The starting design was a helical minibinder of 83 residues, modelled against an NlpC/P60 family protein from Bacteroidales, possibly a single domain of it.

Target sequence: MINDLLAEAQKHIGKRYVHGTHGPNTFDCSGFTSYVYKQFGYNLSPGSRIQYTQGTPVSRNELRKGDLVFFTSRSSGKNVGHVGIVWEADNEKGTFKFIHASIRGVRISNFEGYYVPRYIGAKRIINK

Starting binder sequence: SKEKYVNESIDLFGDIIDEFQLKDKKAKEVEKFLKKELKKAKNKKELIKVLLEAVKKFGMEAKEIDERFFEENFGKIAKKMFA

Predicted starting complex, target first:
């Protein structure tokens, strides 16, 4: 199921960012995650702050494909402002890649640089 | 009030600042520019022109961040601002 979910997410790479949208043609960050999970019968809020209350917490060193990862943004201060889906995790090295709707479109990004100090936490929606 | 929507525009523009990973000092310069120039805008066309000027002035240009991008993302704010 998770590999199929990531294959669904991958179909949208390159689609444009439009604030307040949740697919199928354009997305914002939490609209993207909610759209992808909805295709597999999981209903997430289209808002990232409420999404952070859903699922079960996952520690930083136990990330898996499909987990939601949450970050602050400039406008959110210390609150949730961005979300993506773990694409690939290397828990021994403490790194991961995530697929998300960025301002430049849906893309896969590395957990490095700017994202590191902004990381808030992770949530698991599909435990199977 | 117009000031409410100016602030909302700056907050939403913050996503672009984040994408280009501007350091805090530069980000504050962008926000100061926007606060000053958005207050002067009289309609949606002028608001979008200010946003396009900001990305050019502060080195945040990308093919995905064009007039269409700003119309799609800031159109509702502009409608409320100039209603």
């Amino acid at each position: 199921m998770i590999n199929d979910l990531l294959a669904e997410a991958q179909k949208h790479i390159g689609k444009r960012y439009v604030h307040g949208t949740h697919g199928p043609n354009t997305f914002d960050c939490s609209g993207f995650t909610s759209y992808v999970y909805k295709q597999f019968g999981y209903n997430l809020s289209p808002g990232s702050r409420i999404q952070y209350t859903q699922g079960t917490p996952v520690s930083r060193n136990e990330l898996r494909k499909g987990d939601l990862v949450f970050f602050t943004s400039r406008s959110s201060g210390k609150n949730v402002g961005h979300v993506g889906i773990v694409w690939e995790a290397d828990n021994e090295k403490g790194t991961f890649k995530f697929i998300h709707a960025s301002i430049r479109g849906v893309r896969i990004s590395n957990f490095e640089g700017y994202y590191v100090p902004r990381y808030i936490g992770a949530k698991r929606i599909i435990n199977k | 009030s117009k000031e409410k929507y100016v602030n909302e525009s700056i907050d939403l523009f913050g996503d672009i600042i984040d994408e280009f990973q501007l350091k805090d000092k530069k980000a504050k310069e962008v926000e100061k520019f926007l606060k000053k120039e958005l207050k002067k805008a009289k309609n949606k066309k002028e608001l979008i022109k200010v946003l396009l000027e900001a990305v050019k002035k502060f080195g945040m240009e990308a093919k995905e961040i064009d007039e269409r991008f700003f119309e799609e993302n800031f159109g509702k704010i502009a409608k409320k601002m100039f209603a």

All structures and binding outcomes described here came from computation, with no experimental measurement behind them.

The binder lay across a largely loop-built surface. Its first helix ran past the target's His19, Ile103, Arg104, Arg107, Tyr114 and the stretch from Ser73 to Ser75. Its second helix faced target Arg74, while its fourth helix and the preceding loop met target residues Arg16 to His19, Ile103 and Arg104. Each step made one or more substitutions in the best binder so far, called the parent.

## Step 1: Position 69

Phenylalanine 69 to valine altered a residue in the fourth helix that packed against target Ile103. The variant was predicted to be a far worse binder than the parent and was dropped. No reliable bound arrangement emerged. Valine is shorter and less comfortable in a helix, so it may have failed to reach Ile103 or to support the surrounding binder structure.

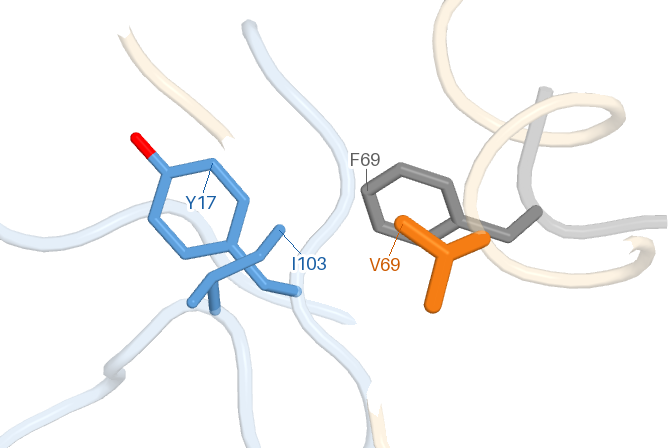
Phenylalanine 69 to valine near target Tyr17 and Ile103, with the old side chain gray, the new one orange and target residues blue. These views use one predicted model apiece and draw its polar contacts as dashes; only those that persist from model to model count as bonds in the text.

## Step 2: Position 15

Aspartate 15 to leucine replaced a first-helix carboxylate lying against target Ile103. According to the model, this likely enhanced binding, and the variant became the parent. Leu15 kept the Ile103 contact and also packed against target Tyr17. A hydrocarbon side chain probably suited these neighbors better than a charge, which is costly to shield from water.

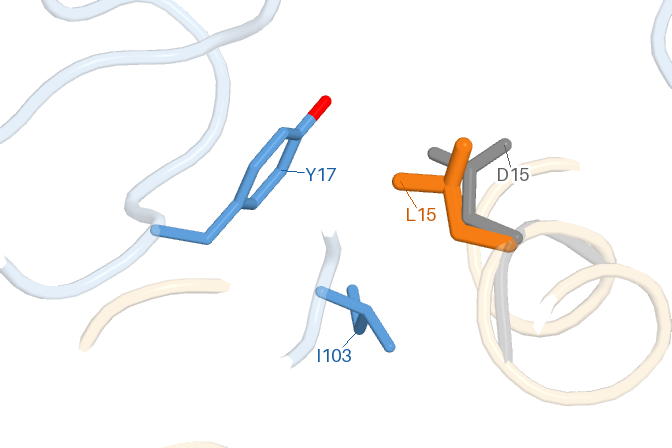
Aspartate 15 to leucine beside target Tyr17 and Ile103.

## Step 3: Positions 18, 28 and 69

This step combined aspartate 18 to asparagine, lysine 28 to alanine and phenylalanine 69 to glutamine. Asp18 had packed against target Ser73, Arg74 and Tyr114, hydrogen bonded to Tyr114 and the Arg74 backbone, and formed a salt bridge with target Arg118. Lys28 had grazed Arg74, and Phe69 had rested on target Ile103.

With these substitutions, the modelled binder appeared to bind much less tightly, and they were discarded. The model could not place it with confidence. Losing either the Asp18 charge or the Phe69 ring was a plausible cause.

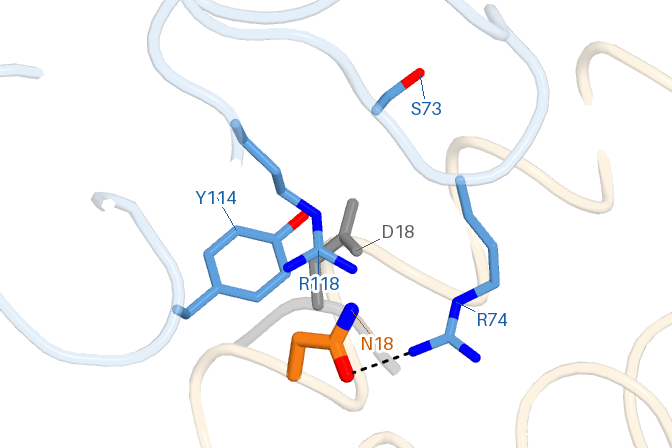
Aspartate 18 to asparagine among target Ser73, Arg74, Tyr114 and Arg118.

## Step 4: Positions 24, 64 and 73

The substitutions were aspartate 24 to leucine, glutamate 64 to tyrosine and asparagine 73 to leucine. Asp24 had formed a salt bridge with target Arg74, and Glu64 had touched target Arg104. Binder Asn73 had hydrogen bonded to the backbone of target Tyr17 and His19 and packed against target Val18.

The set was expected to weaken the complex greatly and was not kept. No dependable pose was found. Leucine can supply neither a salt bridge nor side-chain hydrogen bonds, though blame could not be assigned to one position.

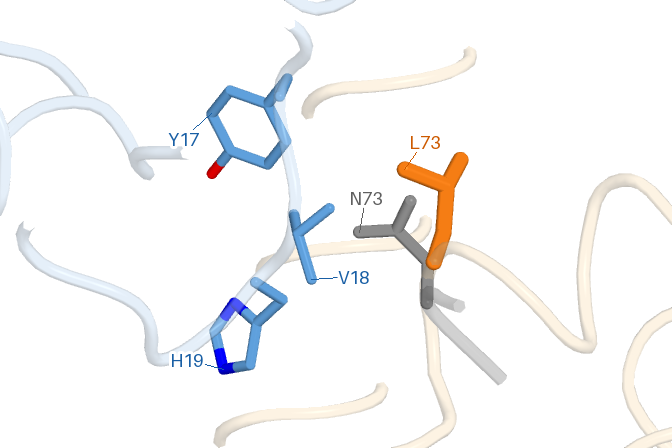
Asparagine 73 to leucine beside target Tyr17, Val18 and His19.

## Step 5: Position 31

Glutamate 31 to glycine changed a second-helix residue that formed a salt bridge with target Arg74. For predicted binding, this was detrimental, and the parent stayed. Gly31 made no lasting target contact. Arg74 gained a salt bridge with binder Asp18 and a hydrogen bond to the backbone of binder Leu22, but these apparently did not compensate. Glycine may also have loosened the helix.

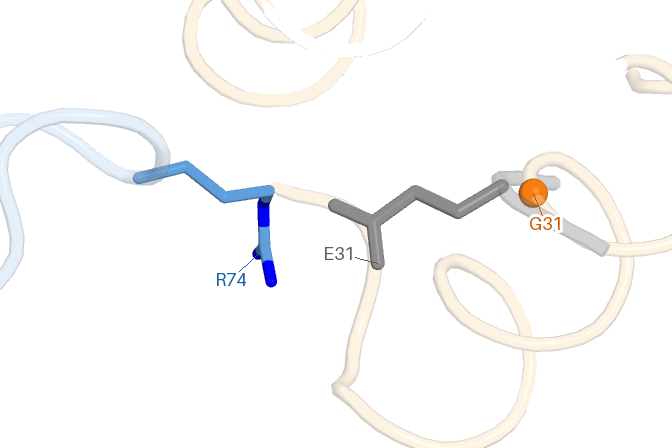
Glutamate 31 to glycine near target Arg74.

## Step 6: Positions 11, 65 and 68

Aspartate 11 to glutamate came with isoleucine 65 to asparagine and arginine 68 to tyrosine. Asp11 had touched target Ser75, Ile65 had brushed target Ile103, and Arg68 had lain against target Arg16 despite their like charges.

The variant was computed to be a much poorer binder than the parent and was set aside. Glu11 still met Ser75, Asn65 lost steady contact, and Tyr68 only skimmed Arg16. Thinner packing may have outweighed any relief of repulsion, but the contacts did not fully explain so large a drop.

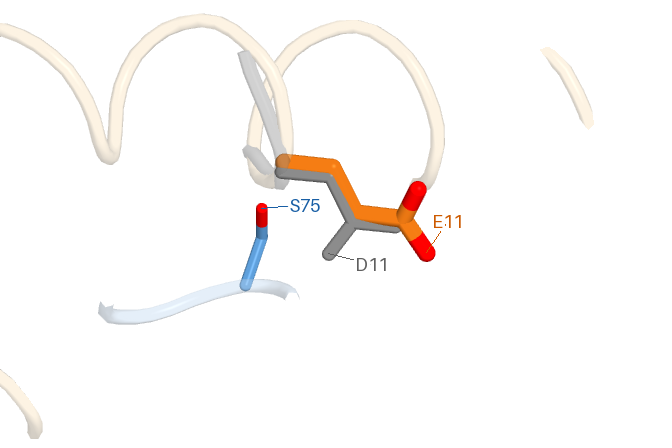
Aspartate 11 to glutamate beside target Ser75.

## Step 7: Positions 16, 19 and 20

The first helix received isoleucine 16 to leucine, glutamate 19 to alanine and phenylalanine 20 to leucine. Ile16 had lightly touched target Ile103. Glu19 had packed against target Ile103 and Arg104 and formed a salt bridge with target Arg107, while Phe20 had no stable target contact.

By the model's account, the combination likely diminished binding sharply, so the parent stood. Leu16 and Ala19 both packed against Ile103, and Leu20 stayed off the target. Position 19's lost arginine contacts were the most visible suspect, although replacing Phe20 could have disturbed the binder's own packing.

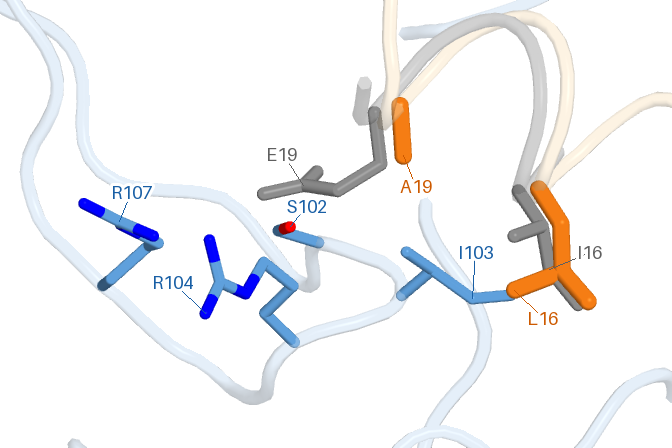
Glutamate 19 to alanine and isoleucine 16 to leucine near target Ile103, Arg104 and Arg107.

## Step 8: Position 24

Aspartate 24 to glutamate lengthened a second-helix acid paired with target Arg74. With it, the binder appeared to bind about as tightly in the model, and the parent was retained. Glu24 preserved the salt bridge, while binder Ala27 stopped packing against Arg74 and binder Lys28 brought its positive charge close. The position seemed to accept either length of acid.

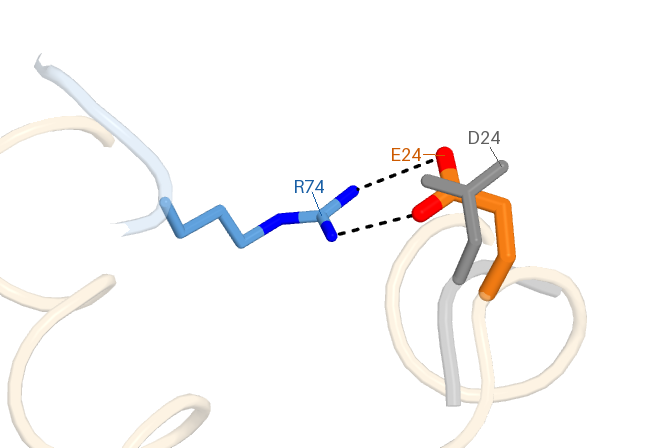
Aspartate 24 to glutamate beside target Arg74.

## Step 9: Position 16

Isoleucine 16 to alanine trimmed a side chain in marginal contact with target Ile103. This was expected to leave the complex about as strong as before, and it was not adopted. Ala16 still grazed Ile103, and binder Phe69 gained packing against target Tyr17. Bulk at position 16 apparently added little in this parent.

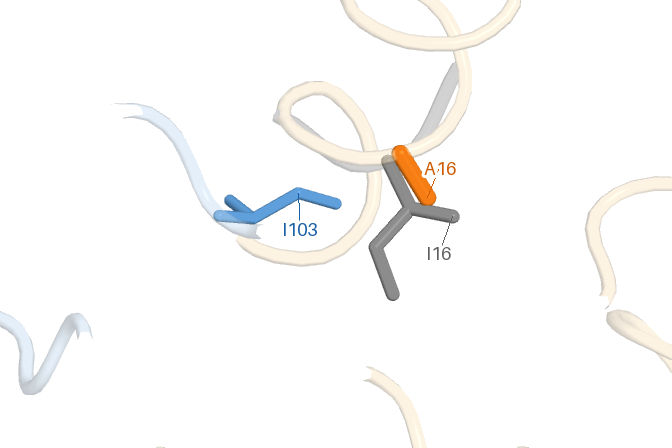
Isoleucine 16 to alanine near target Ile103.

## Step 10: Positions 21, 69 and 73

Glutamine 21 to methionine accompanied phenylalanine 69 to valine and asparagine 73 to tryptophan. Gln21 had packed against target Tyr114 and Phe69 against target Ile103, while Asn73 had touched target Val18 and hydrogen bonded to the backbone on either side of it.

For modelled binding, the trio was severely detrimental and was abandoned. No trustworthy complex was obtained. Val69 alone had produced the same result in step 1, so little could be learned about the other substitutions.

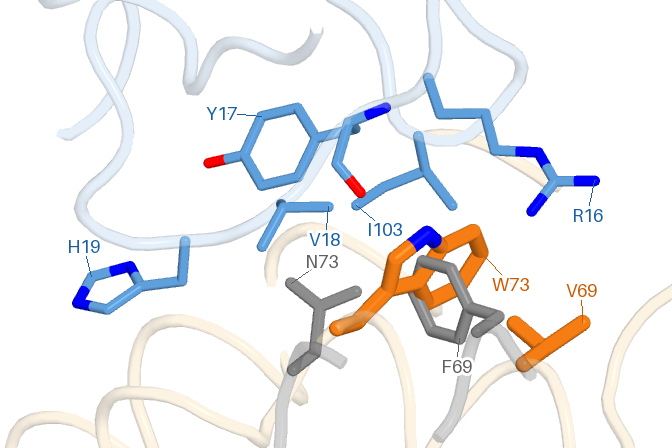
Asparagine 73 to tryptophan and phenylalanine 69 to valine near target Tyr17, Val18, His19 and Ile103.

## Step 11: Positions 12, 24 and 44

This step joined leucine 12 to methionine, aspartate 24 to glutamate and lysine 44 to glutamate. Leu12 had packed against target His19, Asp24 had paired with target Arg74, and Lys44, in the third helix, had no persistent target contact.

The variant was predicted to be a better binder and became the parent. Met12 and Glu24 kept their predecessors' contacts, Glu44 remained off the interface, and binder Ala27 lost its packing against Arg74. These contacts did not explain the gain. Glu24 alone had been neutral, so a better fit of flexible methionine or a more negative overall charge near this arginine-rich site may have contributed.

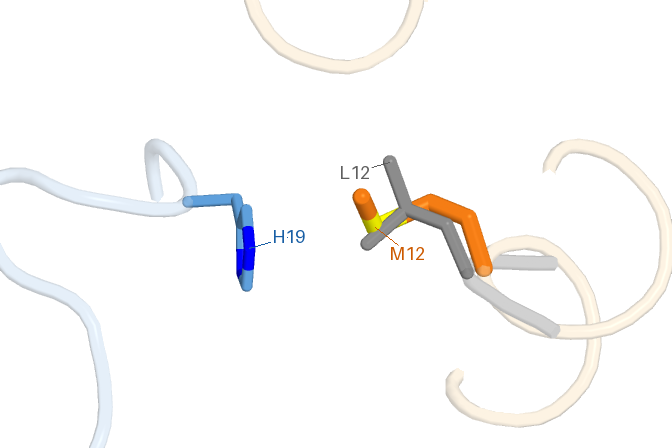
Leucine 12 to methionine beside target His19.

## Step 12: Positions 15, 16 and 64

The substitutions were leucine 15 to valine, isoleucine 16 to leucine and glutamate 64 to alanine. Leu15 had packed against target Tyr17 and Ile103, Ile16 against Ile103, and Glu64 against target Arg104, with which it also formed a salt bridge.

The model indicated that binding was likely much diminished, and the parent was kept. It found no convincing placement for the binder. Shorter reach at position 15 and the missing acid at position 64 could each have mattered.

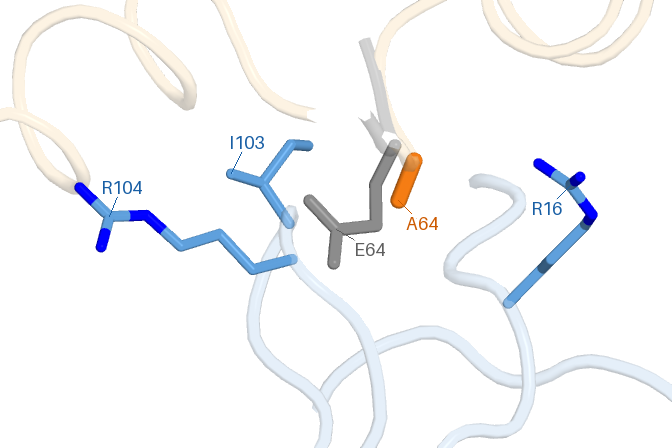
Glutamate 64 to alanine near target Arg16, Ile103 and Arg104.

## Step 13: Position 19

Glutamate 19 to alanine, made alone this time, replaced the residue touching target Ile103 and Arg104 and pairing with target Arg107. The modelled binder appeared to hold the target less tightly, so the substitution was dropped. Ala19 retained only Ile103. Binder Phe20 gained contact with Arg104, while binder Ile16 lost Ile103. Glutamate probably contributed both its charge and the reach to pack against Arg104.

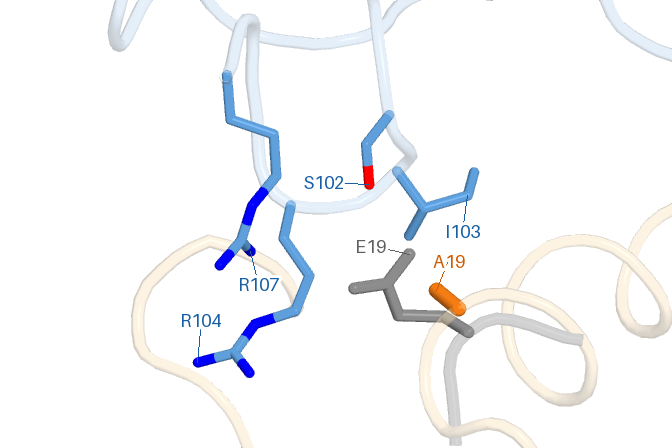
Glutamate 19 to alanine near target Ile103, Arg104 and Arg107.

## Step 14: Positions 12, 44 and 68

Methionine 12 to leucine and glutamate 44 to lysine restored starting residues, alongside arginine 68 to glutamate. Met12 had touched target His19, Glu44 had lain off the interface, and Arg68 had packed against the like-charged target Arg16.

Together they were expected to weaken the complex, and none was kept. Leu12 still met His19, and Glu68 touched Arg16 without forming a salt bridge. Binder Ile16 and Ile65 lost their packing against target Ile103. Undoing much of step 11 could have accounted for the decline, leaving the effect of Glu68 unresolved.

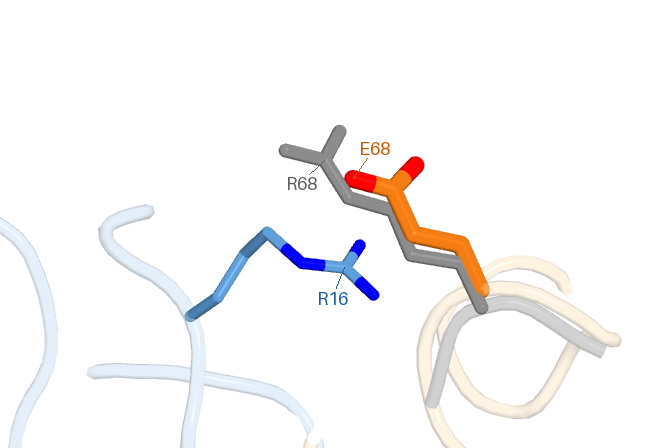
Arginine 68 to glutamate beside target Arg16.

## Step 15: Position 24

Glutamate 24 to phenylalanine put an aromatic ring in place of an acid paired with target Arg74. For predicted binding, this was strongly detrimental, and the parent stayed. Phe24 made no steady target contact, and binder Lys28 came close to Arg74. Aromatic rings can stack against arginine, but this position seemed to need the negative charge that aspartate and glutamate shared.

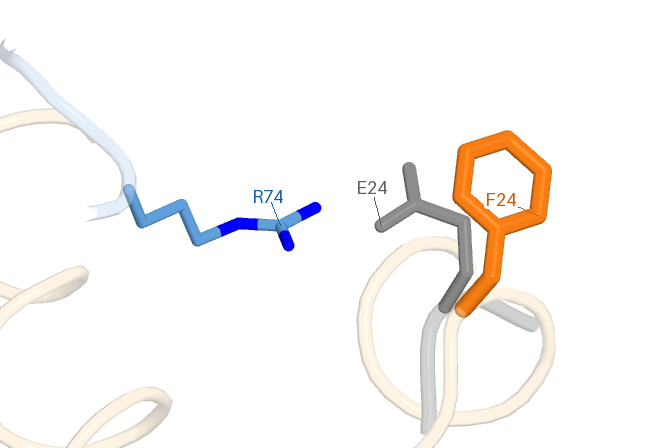
Glutamate 24 to phenylalanine near target Arg74.

## Step 16: Position 27

Alanine 27 to isoleucine enlarged a second-helix residue that only brushed target Arg74. The variant was computed to be a far weaker binder than the parent and was discarded. Ile27 did pack against Arg74, but binder Asp11 lost target Ser75 and binder Asn73 lost its packing against target Val18. The branched side chain may have crowded Arg74 and shifted the whole binder.

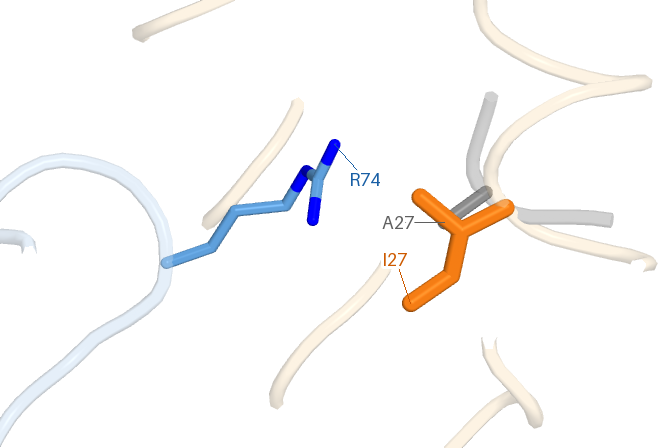
Alanine 27 to isoleucine beside target Arg74.

## Step 17: Position 31

Glutamate 31 to methionine exchanged a salt-bridge partner of target Arg74 for an uncharged chain of similar length. In the model, this likely reduced binding, and it was not carried forward. Met31 hardly touched Arg74, which gained a salt bridge with binder Asp18, and binder Ile16 lost target Ile103. Since methionine suits helices well, the missing charge was the likeliest cause shared with step 5.

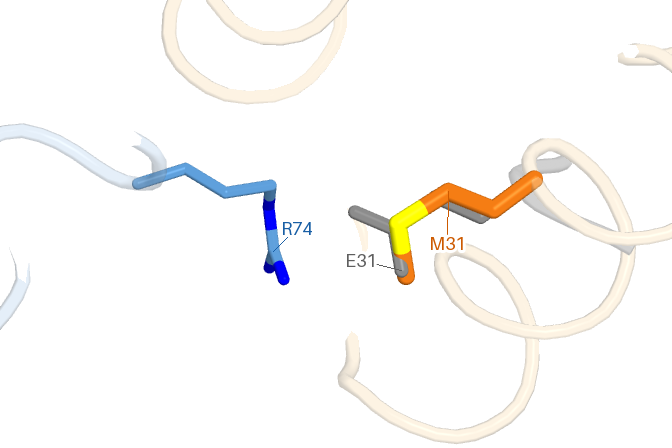
Glutamate 31 to methionine near target Arg74.

## Step 18: Position 31

Glutamate 31 to arginine reversed the charge of the same partner of target Arg74. With it, the binder appeared to bind far less tightly in the model, and the parent stood. Arg31 sat close to Arg74, which formed new interactions with binder Asp18 and the Leu22 backbone, while binder Ala62 met target Arg104. Repulsion added to a lost salt bridge would explain why this fared worse than the uncharged replacements.

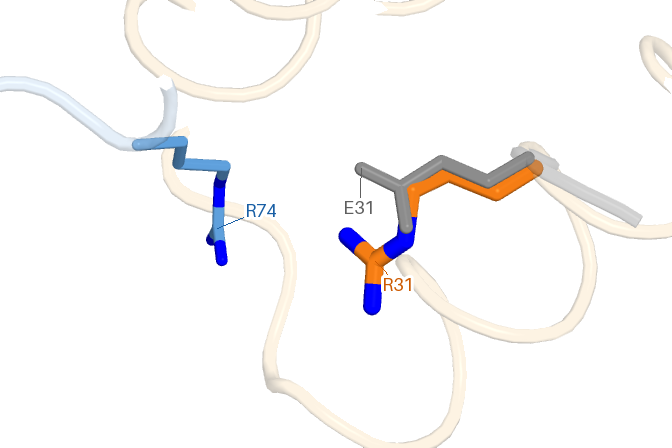
Glutamate 31 to arginine beside target Arg74.

## Step 19: Positions 15, 19 and 31

Leucine 15 to arginine was combined with glutamate 19 to alanine and glutamate 31 to alanine. Leu15 had packed against target Tyr17 and Ile103. Glu19 had touched target Ile103 and Arg104 and paired with target Arg107, and Glu31 had paired with target Arg74.

The set was expected to weaken the complex substantially and was dropped. Arg15 kept both packing contacts and added a hydrogen bond to Tyr17, but Ala19 touched only Ile103 and Ala31 lost steady contact. Removing either acid alone had already been unfavorable, so the effect of Arg15 could not be judged.

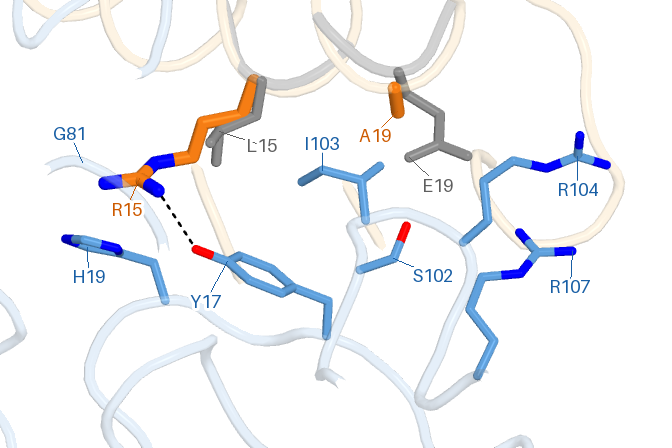
Leucine 15 to arginine and glutamate 19 to alanine near target Tyr17, Ile103, Arg104 and Arg107.

## The resulting design

The best design was the step 11 variant, carrying leucine 12 to methionine, aspartate 15 to leucine, aspartate 24 to glutamate and lysine 44 to glutamate. It was predicted to bind far better than the start, with a confidently modelled interface.

Final binder sequence: SKEKYVNESIDMFGLIIDEFQLKEKKAKEVEKFLKKELKKAKNEKELIKVLLEAVKKFGMEAKEIDERFFEENFGKIAKKMFA

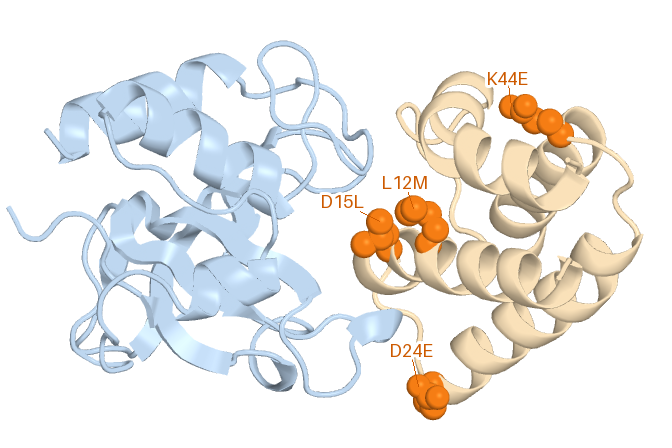
The final complex, with the target pale blue, the binder pale orange and side chains that differ from the start shown as orange spheres.

The predictions favored a hydrophobic patch supported by well-placed acids. Against target Ile103 and Tyr17, they preferred leucine to aspartate at binder position 15, with the large ring of Phe69 also on Ile103. Position 16 tolerated alanine. Against the target's arginines, they favored glutamate at 19 for Arg107, either acid at 24 and glutamate at 31 for Arg74, and a small residue at 27.

Evidence elsewhere was less direct. Binder Asp18 hydrogen bonded to target Tyr114 and the Arg74 backbone, Glu64 paired with target Arg104, and Asn73 hydrogen bonded to the backbone of target Tyr17 and His19. Every variant replacing them was predicted to bind far worse, but always carried other substitutions. Met12 and Glu44 were likewise favored only together, and binder Glu72, paired with target Arg16, went untested.

The predictions argued against shrinking Phe69, adding bulk at 27, removing the acids at 19, 24 or 31, and placing a positive charge at 31 opposite target Arg74.